# Exploring an antibody interface on a 2Fe-2S protein

The binder covers a surface of beta strands, neighbouring loops and a short piece of helix, where a small hydrophobic patch lies among acidic side chains and arginines. This surface belongs to a 2Fe-2S iron-sulfur cluster-binding protein from Microbacteriaceae, and the binder is an antibody Fv.

Target sequence: MTRIVYVLPDGAERLVEASDGESLMRAALQNDISEIVGECGGEMSCGTCHVYIDDAPDGIDPQSRDERELLDMVDSARPSSRLACQIAVRPELAGLCVRIADAQ

Starting antibody: VH: EVQLVQSGAEVKKPGESLKISCKGSGYTFTIKQIGWVRQMPGKGLEWMGIIYLSDSDTRYSPSFQGQVTISADKSITTAYLQWSSLKASDTAMYYCARWRPIIGLDYWGQGTLVTVSS VL: DIVMTQTPLSSPVTLGQPASISCRSSQSLDDGKSAIPPSWLQQRPGQPPRLLIYDLSTRASGVPDRFSGSGAGTDFTLKISRVEAEDVGVYYCMQTRYYPPTFGGGTKVEIK

Predicted starting complex, target first:
Amino acid sequence: MTRIVYVLPDGAERLVEASDGESLMRAALQNDISEIVGECGGEMSCGTCHVYIDDAPDGIDPQSRDERELLDMVDSARPSSRLACQIAVRPELAGLCVRIADAQ
Amino acid sequence: EVQLVQSGAEVKKPGESLKISCKGSGYTFTIKQIGWVRQMPGKGLEWMGIIYLSDSDTRYSPSFQGQVTISADKSITTAYLQWSSLKASDTAMYYCARWRPIIGLDYWGQGTLVTVSS
Amino acid sequence: DIVMTQTPLSSPVTLGQPASISCRSSQSLDDGKSAIPPSWLQQRPGQPPRLLIYDLSTRASGVPDRFSGSGAGTDFTLKISRVEAEDVGVYYCMQTRYYPPTFGGGTKVEIK
Repeated sequence: MTRIVYVLPDGAERLVEASDGESLMRAALQNDISEIVGECGGEMSCGTCHVYIDDAPDGIDPQSRDERELLDMVDSARPSSRLACQIAVRPELAGLCVRIADAQ
Repeated sequence: EVQLVQSGAEVKKPGESLKISCKGSGYTFTIKQIGWVRQMPGKGLEWMGIIYLSDSDTRYSPSFQGQVTISADKSITTAYLQWSSLKASDTAMYYCARWRPIIGLDYWGQGTLVTVSS
Repeated sequence: DIVMTQTPLSSPVTLGQPASISCRSSQSLDDGKSAIPPSWLQQRPGQPPRLLIYDLSTRASGVPDRFSGSGAGTDFTLKISRVEAEDVGVYYCMQTRYYPPTFGGGTKVEIK
């Protein structure tokens, strides 16, 4: 289990004990953090699992070209933007702060 | 060691603008979020809001939304608290502190006393 | 907003005697799926606040072991097992479970 912190759009914080190997999107949904939408089920076609990660450790899954291209079409994207479905929980991510982007 | 150094005390008149600063430094710890807290004379602590230094994203307490502006300059690890038009009721001590997710405010600045009087 | 109610408002204590400070939230900070206990802050006279206790019972760096935290749900307690002169000041609880974060009204500890 790896401790992940989700910051909700209103600023509230949730501490999640996530199973290693599951995506950040899946861990949030399993812990009733419905502010992450994931409409495409993690297929990287909708961008609804958009988060900001400001202090990504070296062990975080890298951003693929497909992820980057999808995020380039999202108005709220920032250099810290990732898709939560594309990042697997690992022990190296302990304490990671994941800010949920505000859905439109 | 993490340190937060705030700008000096201010004496102002109602209607004047003001911008106070909070500069972080340290060898071992990165400061990523800075919160602001007001303490009116003889009163308790009040949460004002937070800024994420990476992208200047802010979250205000509902009581302070529209009353102040929180901003930052990431390149010098500095947050700011700003009023466009001070009121006498803004007389207070203002603290910045490092926000740690879940934990709250762990390292505090020394405070900036703002006095607003005719 | 979550109201954090501290009692007592003032706690005059003889040196070497215990002090106990209560903090009660207007809603449970534990909904069965997520719980974030309040943190405790100390503000000595003329000084900024400092973090004392977080994660219910974990002492911040440099905090002596005479300080302890406990509680659950809506009721939380900070205890000082033997009050020393340096413990004079105002103590605040702070909840971060719900937005916005809120502080208790403070408890003044003073030497009688």

All structures and binding outcomes here come from computation, and none has been measured. Antibody residues are marked heavy or light and numbered sequentially along each chain. Each mutant is made from, and compared with, the parent sequence, meaning the best design so far.

## 1. Heavy Pro101 to valine

Q: Heavy Pro101, in CDR-H3, rests against target Val5 and Cys97. What does valine in place of Pro101 do?

A: It is predicted to be very harmful, and no reliable binding pose emerges. Valine is also compact and nonpolar, so the missing feature may be the restraint that proline's ring puts on the loop.

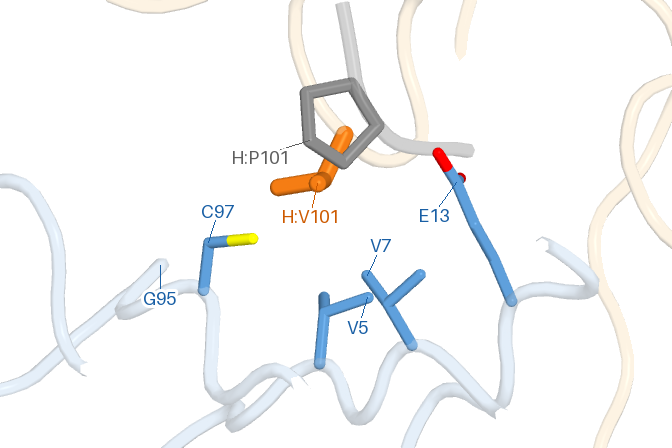
Valine in place of heavy Pro101 near target Val5, Val7, Glu13 and Cys97, with the old side chain gray, the new one orange and target residues blue. These views use one predicted model apiece and draw its polar contacts as dashes; only those that persist from model to model count as bonds in the text.

## 2. Heavy Lys32 to histidine

Q: In CDR-H1, heavy Lys32 lies against target Asp55 and forms a salt bridge with it. How does histidine in place of Lys32 fare?

A: This substitution is predicted to be strongly harmful, leaving the antibody's placement uncertain. Histidine is shorter and mostly uncharged, so it probably makes a poor partner for the aspartate.

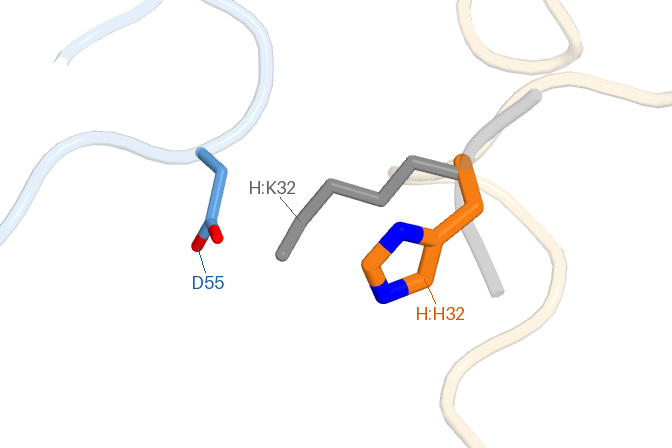
Histidine in place of heavy Lys32, beside target Asp55.

## 3. Light Ser34 to arginine

Q: Light Ser34, in CDR-L1, only grazes target Arg14 and Leu15. What follows from arginine in place of Ser34?

A: A very harmful effect is predicted, with no dependable model of the complex. A long, positive side chain may be crowded here, and target Arg14 could also repel it.

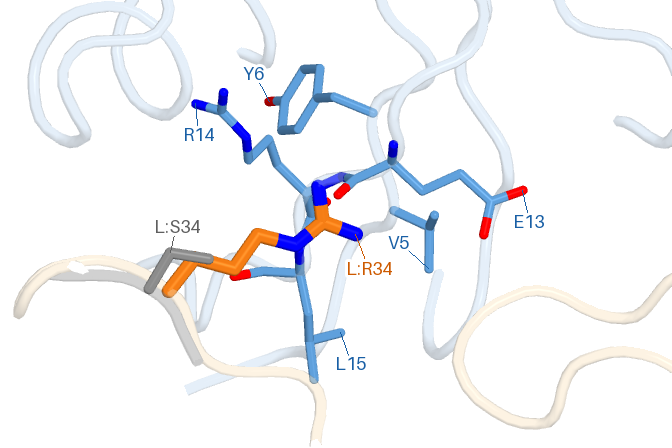
Arginine in place of light Ser34, overlaid on the parent's pose near target Glu13, Arg14 and Leu15.

## 4. Heavy Pro101 to glycine

Q: What about glycine in place of heavy Pro101, the residue touching target Val5 and Cys97?

A: Glycine is predicted to be severely harmful, and its contacts cannot be assigned with confidence. Removing the ring probably both loosens CDR-H3 and takes away nonpolar surface that covers the target.

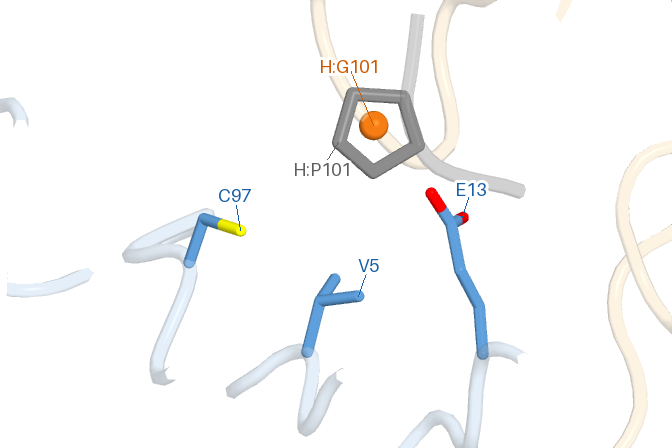
Glycine in place of heavy Pro101, with target Val5, Glu13 and Cys97.

## 5. Heavy Trp99 to methionine

Q: Heavy Trp99, in CDR-H3, leans on target Glu13 and hydrogen-bonds to it. What is the effect of methionine in place of Trp99?

A: The change is predicted to be very harmful, and the mutant has no trustworthy pose. Flexible methionine has no hydrogen-bond donor in its side chain, which may leave the glutamate short of a partner.

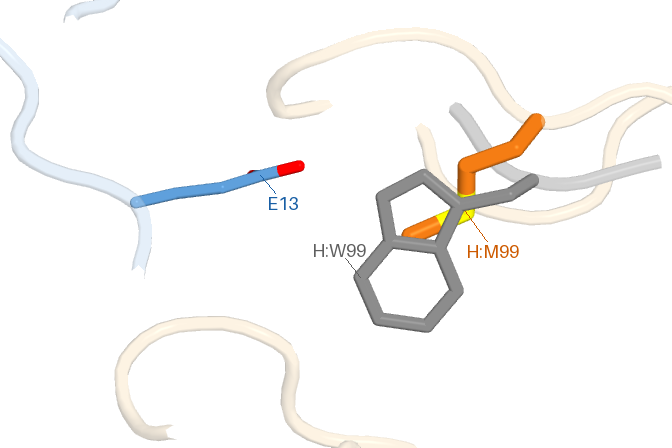
Methionine in place of heavy Trp99, beside target Glu13.

## 6. Light Tyr99 to phenylalanine

Q: Light Tyr99, in CDR-L3, lies across target Asp10, Gly11 and Ala12. How does phenylalanine in place of Tyr99 compare?

A: It is predicted to be helpful, and this mutant becomes the parent sequence. The ring covers the same residues, so the contacts do not explain the gain. Perhaps the tyrosine hydroxyl gives up water without finding a good partner.

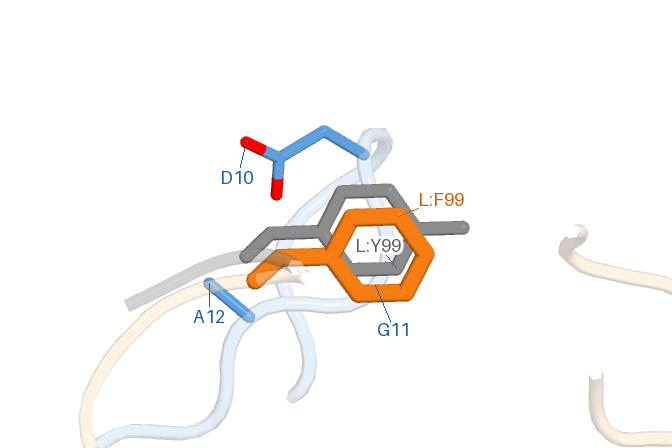
Phenylalanine in place of light Tyr99, with target Asp10, Gly11 and Ala12.

## 7. Light Ser34 to isoleucine

Q: Light Ser34 still makes only glancing contact with target Arg14 and Leu15. What happens with isoleucine in place of Ser34?

A: The predicted effect is strongly harmful, and the binding arrangement is unresolved. Since both a charged and a nonpolar replacement fare badly, the position may need serine's small size or its hydroxyl.

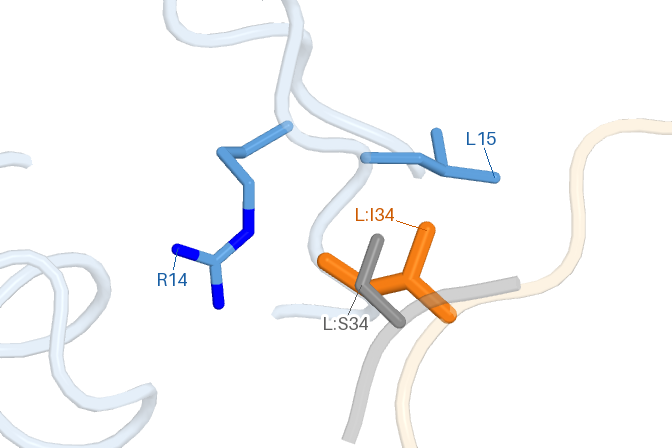
Isoleucine in place of light Ser34, near target Arg14 and Leu15.

## 8. Heavy Asp55 to leucine

Q: Heavy Asp55, in CDR-H2, rests on target Arg78 and forms salt bridges with target Arg78 and Arg99, but sits near the like charge of target Asp54. What does leucine in place of heavy Asp55 do?

A: Leucine is predicted to be very harmful, yielding no convincing complex. Attraction to the arginines probably outweighs any repulsion between the aspartates.

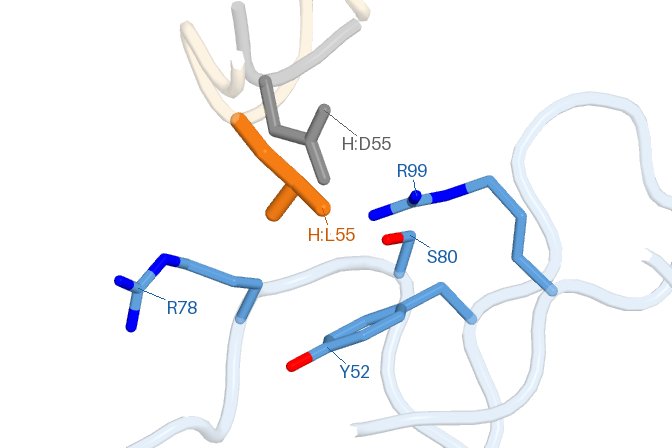
Leucine in place of heavy Asp55, with target Tyr52, Arg78, Ser80 and Arg99.

## 9. Heavy Ile102 to leucine

Q: Heavy Ile102, in CDR-H3, nestles against target Val5 and Leu15 while its backbone hydrogen-bonds to target Glu13. How does leucine in place of Ile102 fare?

A: The substitution is predicted to be harmful and is not kept. Leucine makes the same contacts, so they offer no explanation, though its different branching might alter the fit in this parent sequence.

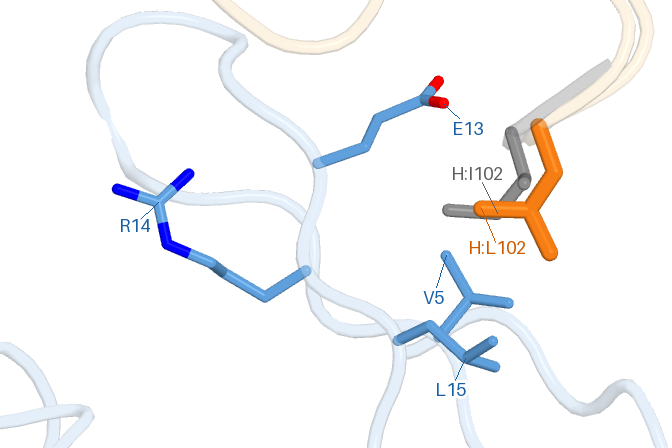
Leucine in place of heavy Ile102, with target Val5, Glu13, Arg14 and Leu15.

## 10. Light Arg97 to tyrosine

Q: Light Arg97, in CDR-L3, lies against target Arg14, which is also positive. What comes of tyrosine in place of Arg97?

A: Tyrosine is predicted to be helpful and is carried forward. It stays against target Arg14, with a backbone hydrogen bond to it, and relief of charge repulsion is a likely reason for the gain. Elsewhere, light Lys33 gains contact with target Asn31 and a hydrogen bond to the backbone of target Gln30, and light Ser34 settles against target Arg14. Heavy Arg59 draws away from target Gly11, as does heavy Pro101 from target Val5.

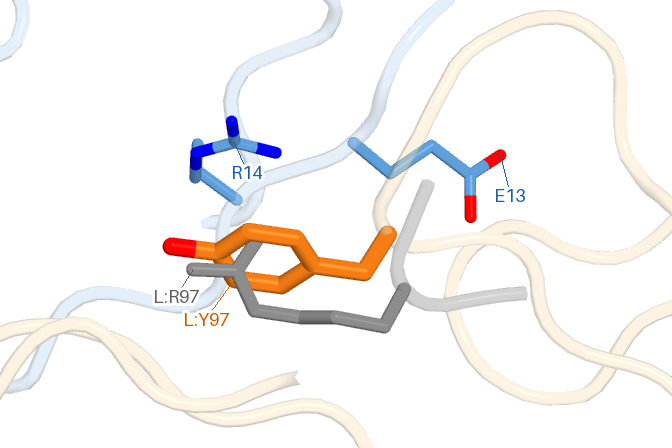
Tyrosine in place of light Arg97, beside target Glu13 and Arg14.

## 11. Heavy Ser54 to tyrosine

Q: In CDR-H2, heavy Ser54 touches target Asp54 and hydrogen-bonds to it. What is the result of tyrosine in place of Ser54?

A: This change is predicted to be harmful. Tyrosine still touches target Asp54 and reaches target Pro79 and Ser80, but the hydrogen bond disappears. The wider contact apparently does not repay that loss.

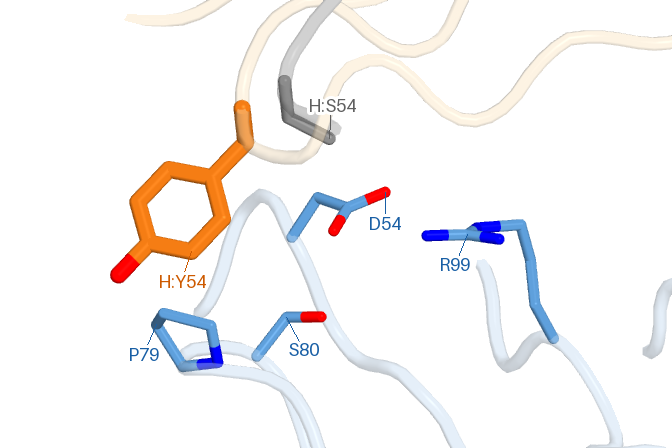
Tyrosine in place of heavy Ser54, with target Asp54, Pro79, Ser80 and Arg99.

## 12. Light Phe99 to threonine

Q: Light Phe99 covers target Asp10, Gly11 and Ala12. What happens with threonine in place of Phe99?

A: A strongly harmful result is predicted. Threonine touches target Asp10 and hydrogen-bonds to its backbone but leaves Gly11 and Ala12, and light Thr96 loses a hydrogen bond to target Glu13. A flat ring probably suits the exposed backbone around glycine better than a small polar group does.

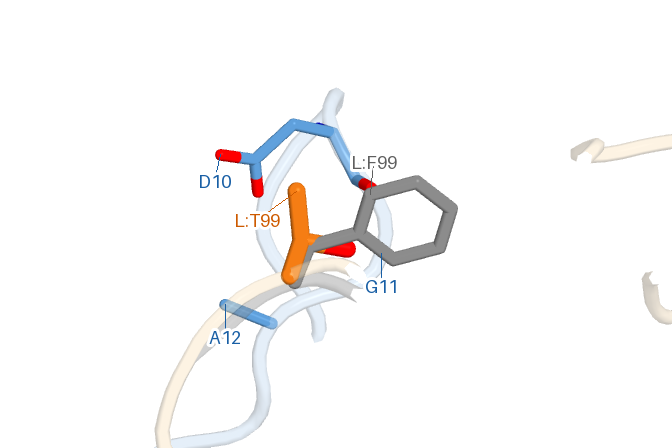
Threonine in place of light Phe99, near target Asp10, Gly11 and Ala12.

## 13. Heavy Pro101 to phenylalanine

Q: In the current parent sequence, heavy Pro101 rests on target Cys97. How does phenylalanine in place of Pro101 compare?

A: It is predicted to be very harmful, and the antibody cannot be placed reliably. The aromatic group may be too bulky, and it cannot restrain the backbone as proline does.

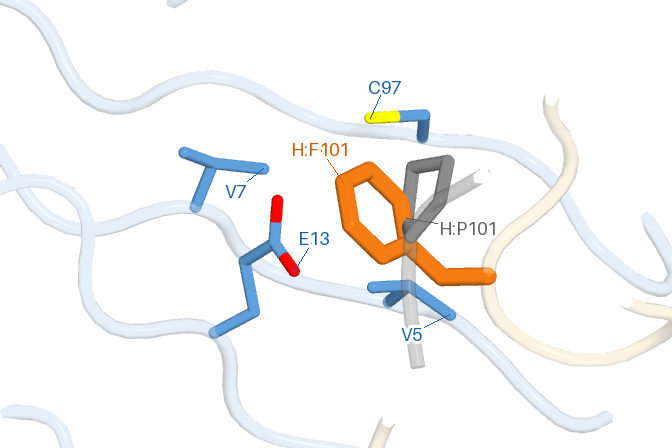
Phenylalanine in place of heavy Pro101, with target Val5, Val7, Glu13 and Cys97.

## 14. Heavy Trp99 to histidine

Q: Heavy Trp99 still presses against target Glu13 and hydrogen-bonds to it. What does histidine in place of Trp99 do?

A: Predicted to be helpful, histidine joins the parent sequence. It keeps the hydrogen bond without the close packing, and heavy Pro101 regains contact with target Val5. Taken with the methionine mutant, this suggests that a ring NH donor matters more than bulk, and a smaller ring may let the loop sit better.

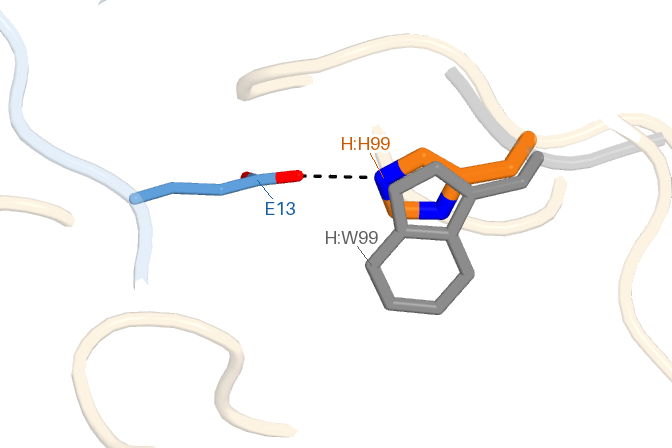
Histidine in place of heavy Trp99, beside target Glu13.

## 15. Heavy Pro101 to threonine

Q: With heavy Pro101 again touching target Val5 and Cys97, what is the effect of threonine in place of Pro101?

A: Threonine is predicted to be harmful. It preserves those contacts and adds target Glu13, so the cost may lie in loop shape or in bringing a hydroxyl to a largely nonpolar patch.

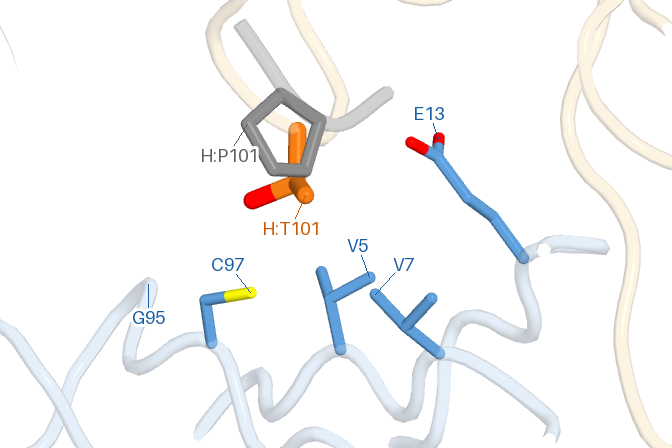
Threonine in place of heavy Pro101, near target Val5, Val7, Glu13 and Cys97.

## 16. Heavy Pro101 to tyrosine

Q: At the same contact with target Val5 and Cys97, how does tyrosine in place of heavy Pro101 fare?

A: This substitution is predicted to be severely harmful. Yet tyrosine touches target Val5, Val7, Glu13 and Cys97, and light Lys33 gains a salt bridge with target Asp32. The contacts do not account for the decline, which again suggests a role for proline's backbone geometry.

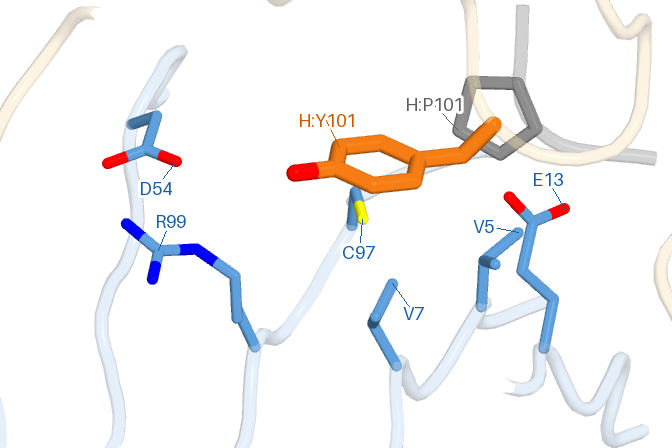
Tyrosine in place of heavy Pro101, with target Val5, Val7, Glu13, Asp54, Cys97 and Arg99.

## 17. Heavy Ile102 to leucine

Q: Heavy Ile102 still meets target Val5 and Leu15, with its backbone bonded to target Glu13. What does leucine in place of Ile102 do in the present parent sequence?

A: This time it is predicted to be helpful, and it is kept. Its own contacts are unchanged, but others shift. Heavy Pro101 reaches target Glu13, light Ala35 forms a backbone-to-backbone hydrogen bond with target Leu15, and light Tyr97 adds a hydrogen bond to target Arg14. Meanwhile, heavy Asp57 loses packing against target Arg78, light Phe99 leaves target Ala12, and light Ser34 loses a hydrogen bond to the backbone of target Leu15.

Light Tyr97 and heavy His99 both enter after mutant 9, so either or both may create the setting that suits leucine.

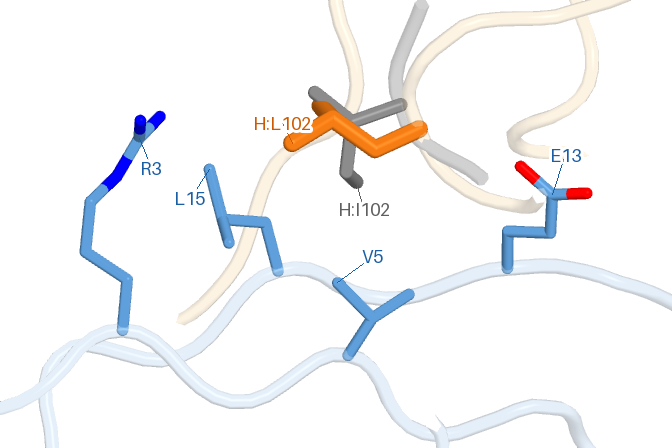
Leucine in place of heavy Ile102, with target Arg3, Val5, Glu13 and Leu15.

## 18. Light Phe99 to lysine

Q: Light Phe99 now lies on target Asp10 and Gly11. What follows from lysine in place of Phe99?

A: Lysine is predicted to be very harmful. It touches target Asp10 and hydrogen-bonds to its backbone, but forms no salt bridge and leaves Gly11. Heavy Pro101 loses target Val7 and Glu13, and heavy Leu102 loses target Val5. Heavy Ser54 gains packing against target Asp54, while heavy Arg59 bonds to the backbone of target Leu8 but nears the like charge of target Arg99. As with threonine, a polar contact seems a poor exchange for the ring.

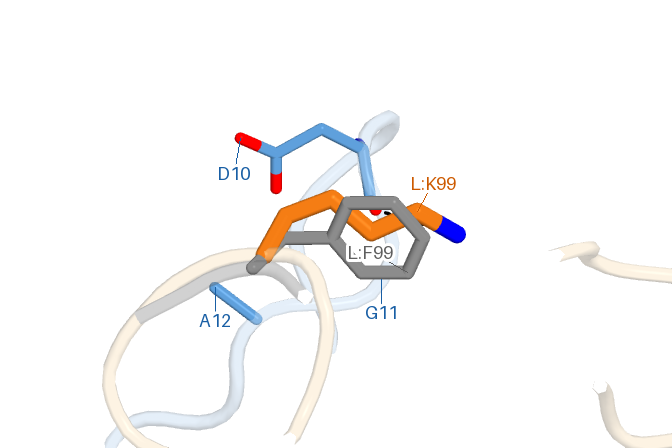
Lysine in place of light Phe99, near target Asp10, Gly11 and Ala12.

## The resulting design

The best design overall is mutant 17, which is predicted to bind far better than the starting antibody. It carries heavy His99 and Leu102 together with light Tyr97 and Phe99.

Final antibody: VH: EVQLVQSGAEVKKPGESLKISCKGSGYTFTIKQIGWVRQMPGKGLEWMGIIYLSDSDTRYSPSFQGQVTISADKSITTAYLQWSSLKASDTAMYYCARHRPLIGLDYWGQGTLVTVSS VL: DIVMTQTPLSSPVTLGQPASISCRSSQSLDDGKSAIPPSWLQQRPGQPPRLLIYDLSTRASGVPDRFSGSGAGTDFTLKISRVEAEDVGVYYCMQTYYFPPTFGGGTKVEIK

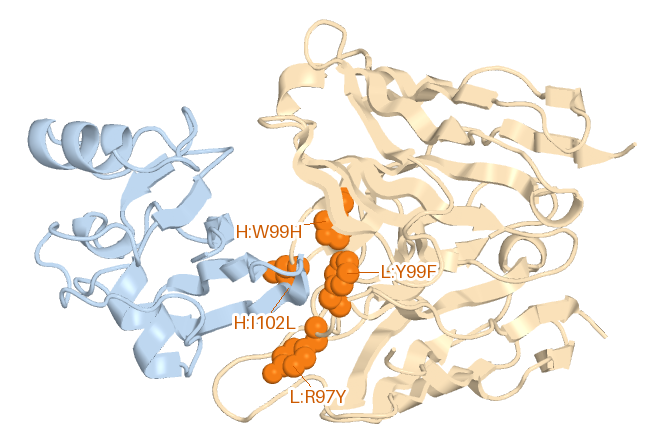
The whole final complex, with the target pale blue, the antibody pale orange and side chains that differ from the start as orange spheres.

## What this target wants from a binder

The predictions favor an interface centred on the target strand from Glu13 to Leu15. Light Ala35 and Thr96 pair with its backbone, and light Ile36 lies along it, although no mutant tests these positions. Heavy position 99 favors a compact hydrogen-bond donor for target Glu13, and light position 97 favors neutral tyrosine over a positive charge beside target Arg14. Light position 99 does best with a plain aromatic ring over target Asp10 and Gly11.

For the nonpolar patch of target Val5, Val7, Leu15 and Cys97, the models prefer proline at heavy position 101 and an aliphatic residue at heavy position 102, where leucine's advantage depends on the surrounding sequence. Around this patch they favor matched polar partners: heavy Lys32 near target Asp55, heavy Ser54 bonded to target Asp54, and heavy Asp55 paired with target Arg78 and Arg99.

The predictions argue against giving up those partners, replacing heavy Pro101, enlarging light Ser34, removing the donor at heavy position 99, or trading the ring at light position 99 for threonine or lysine. Touching more of this target does not by itself improve predicted binding.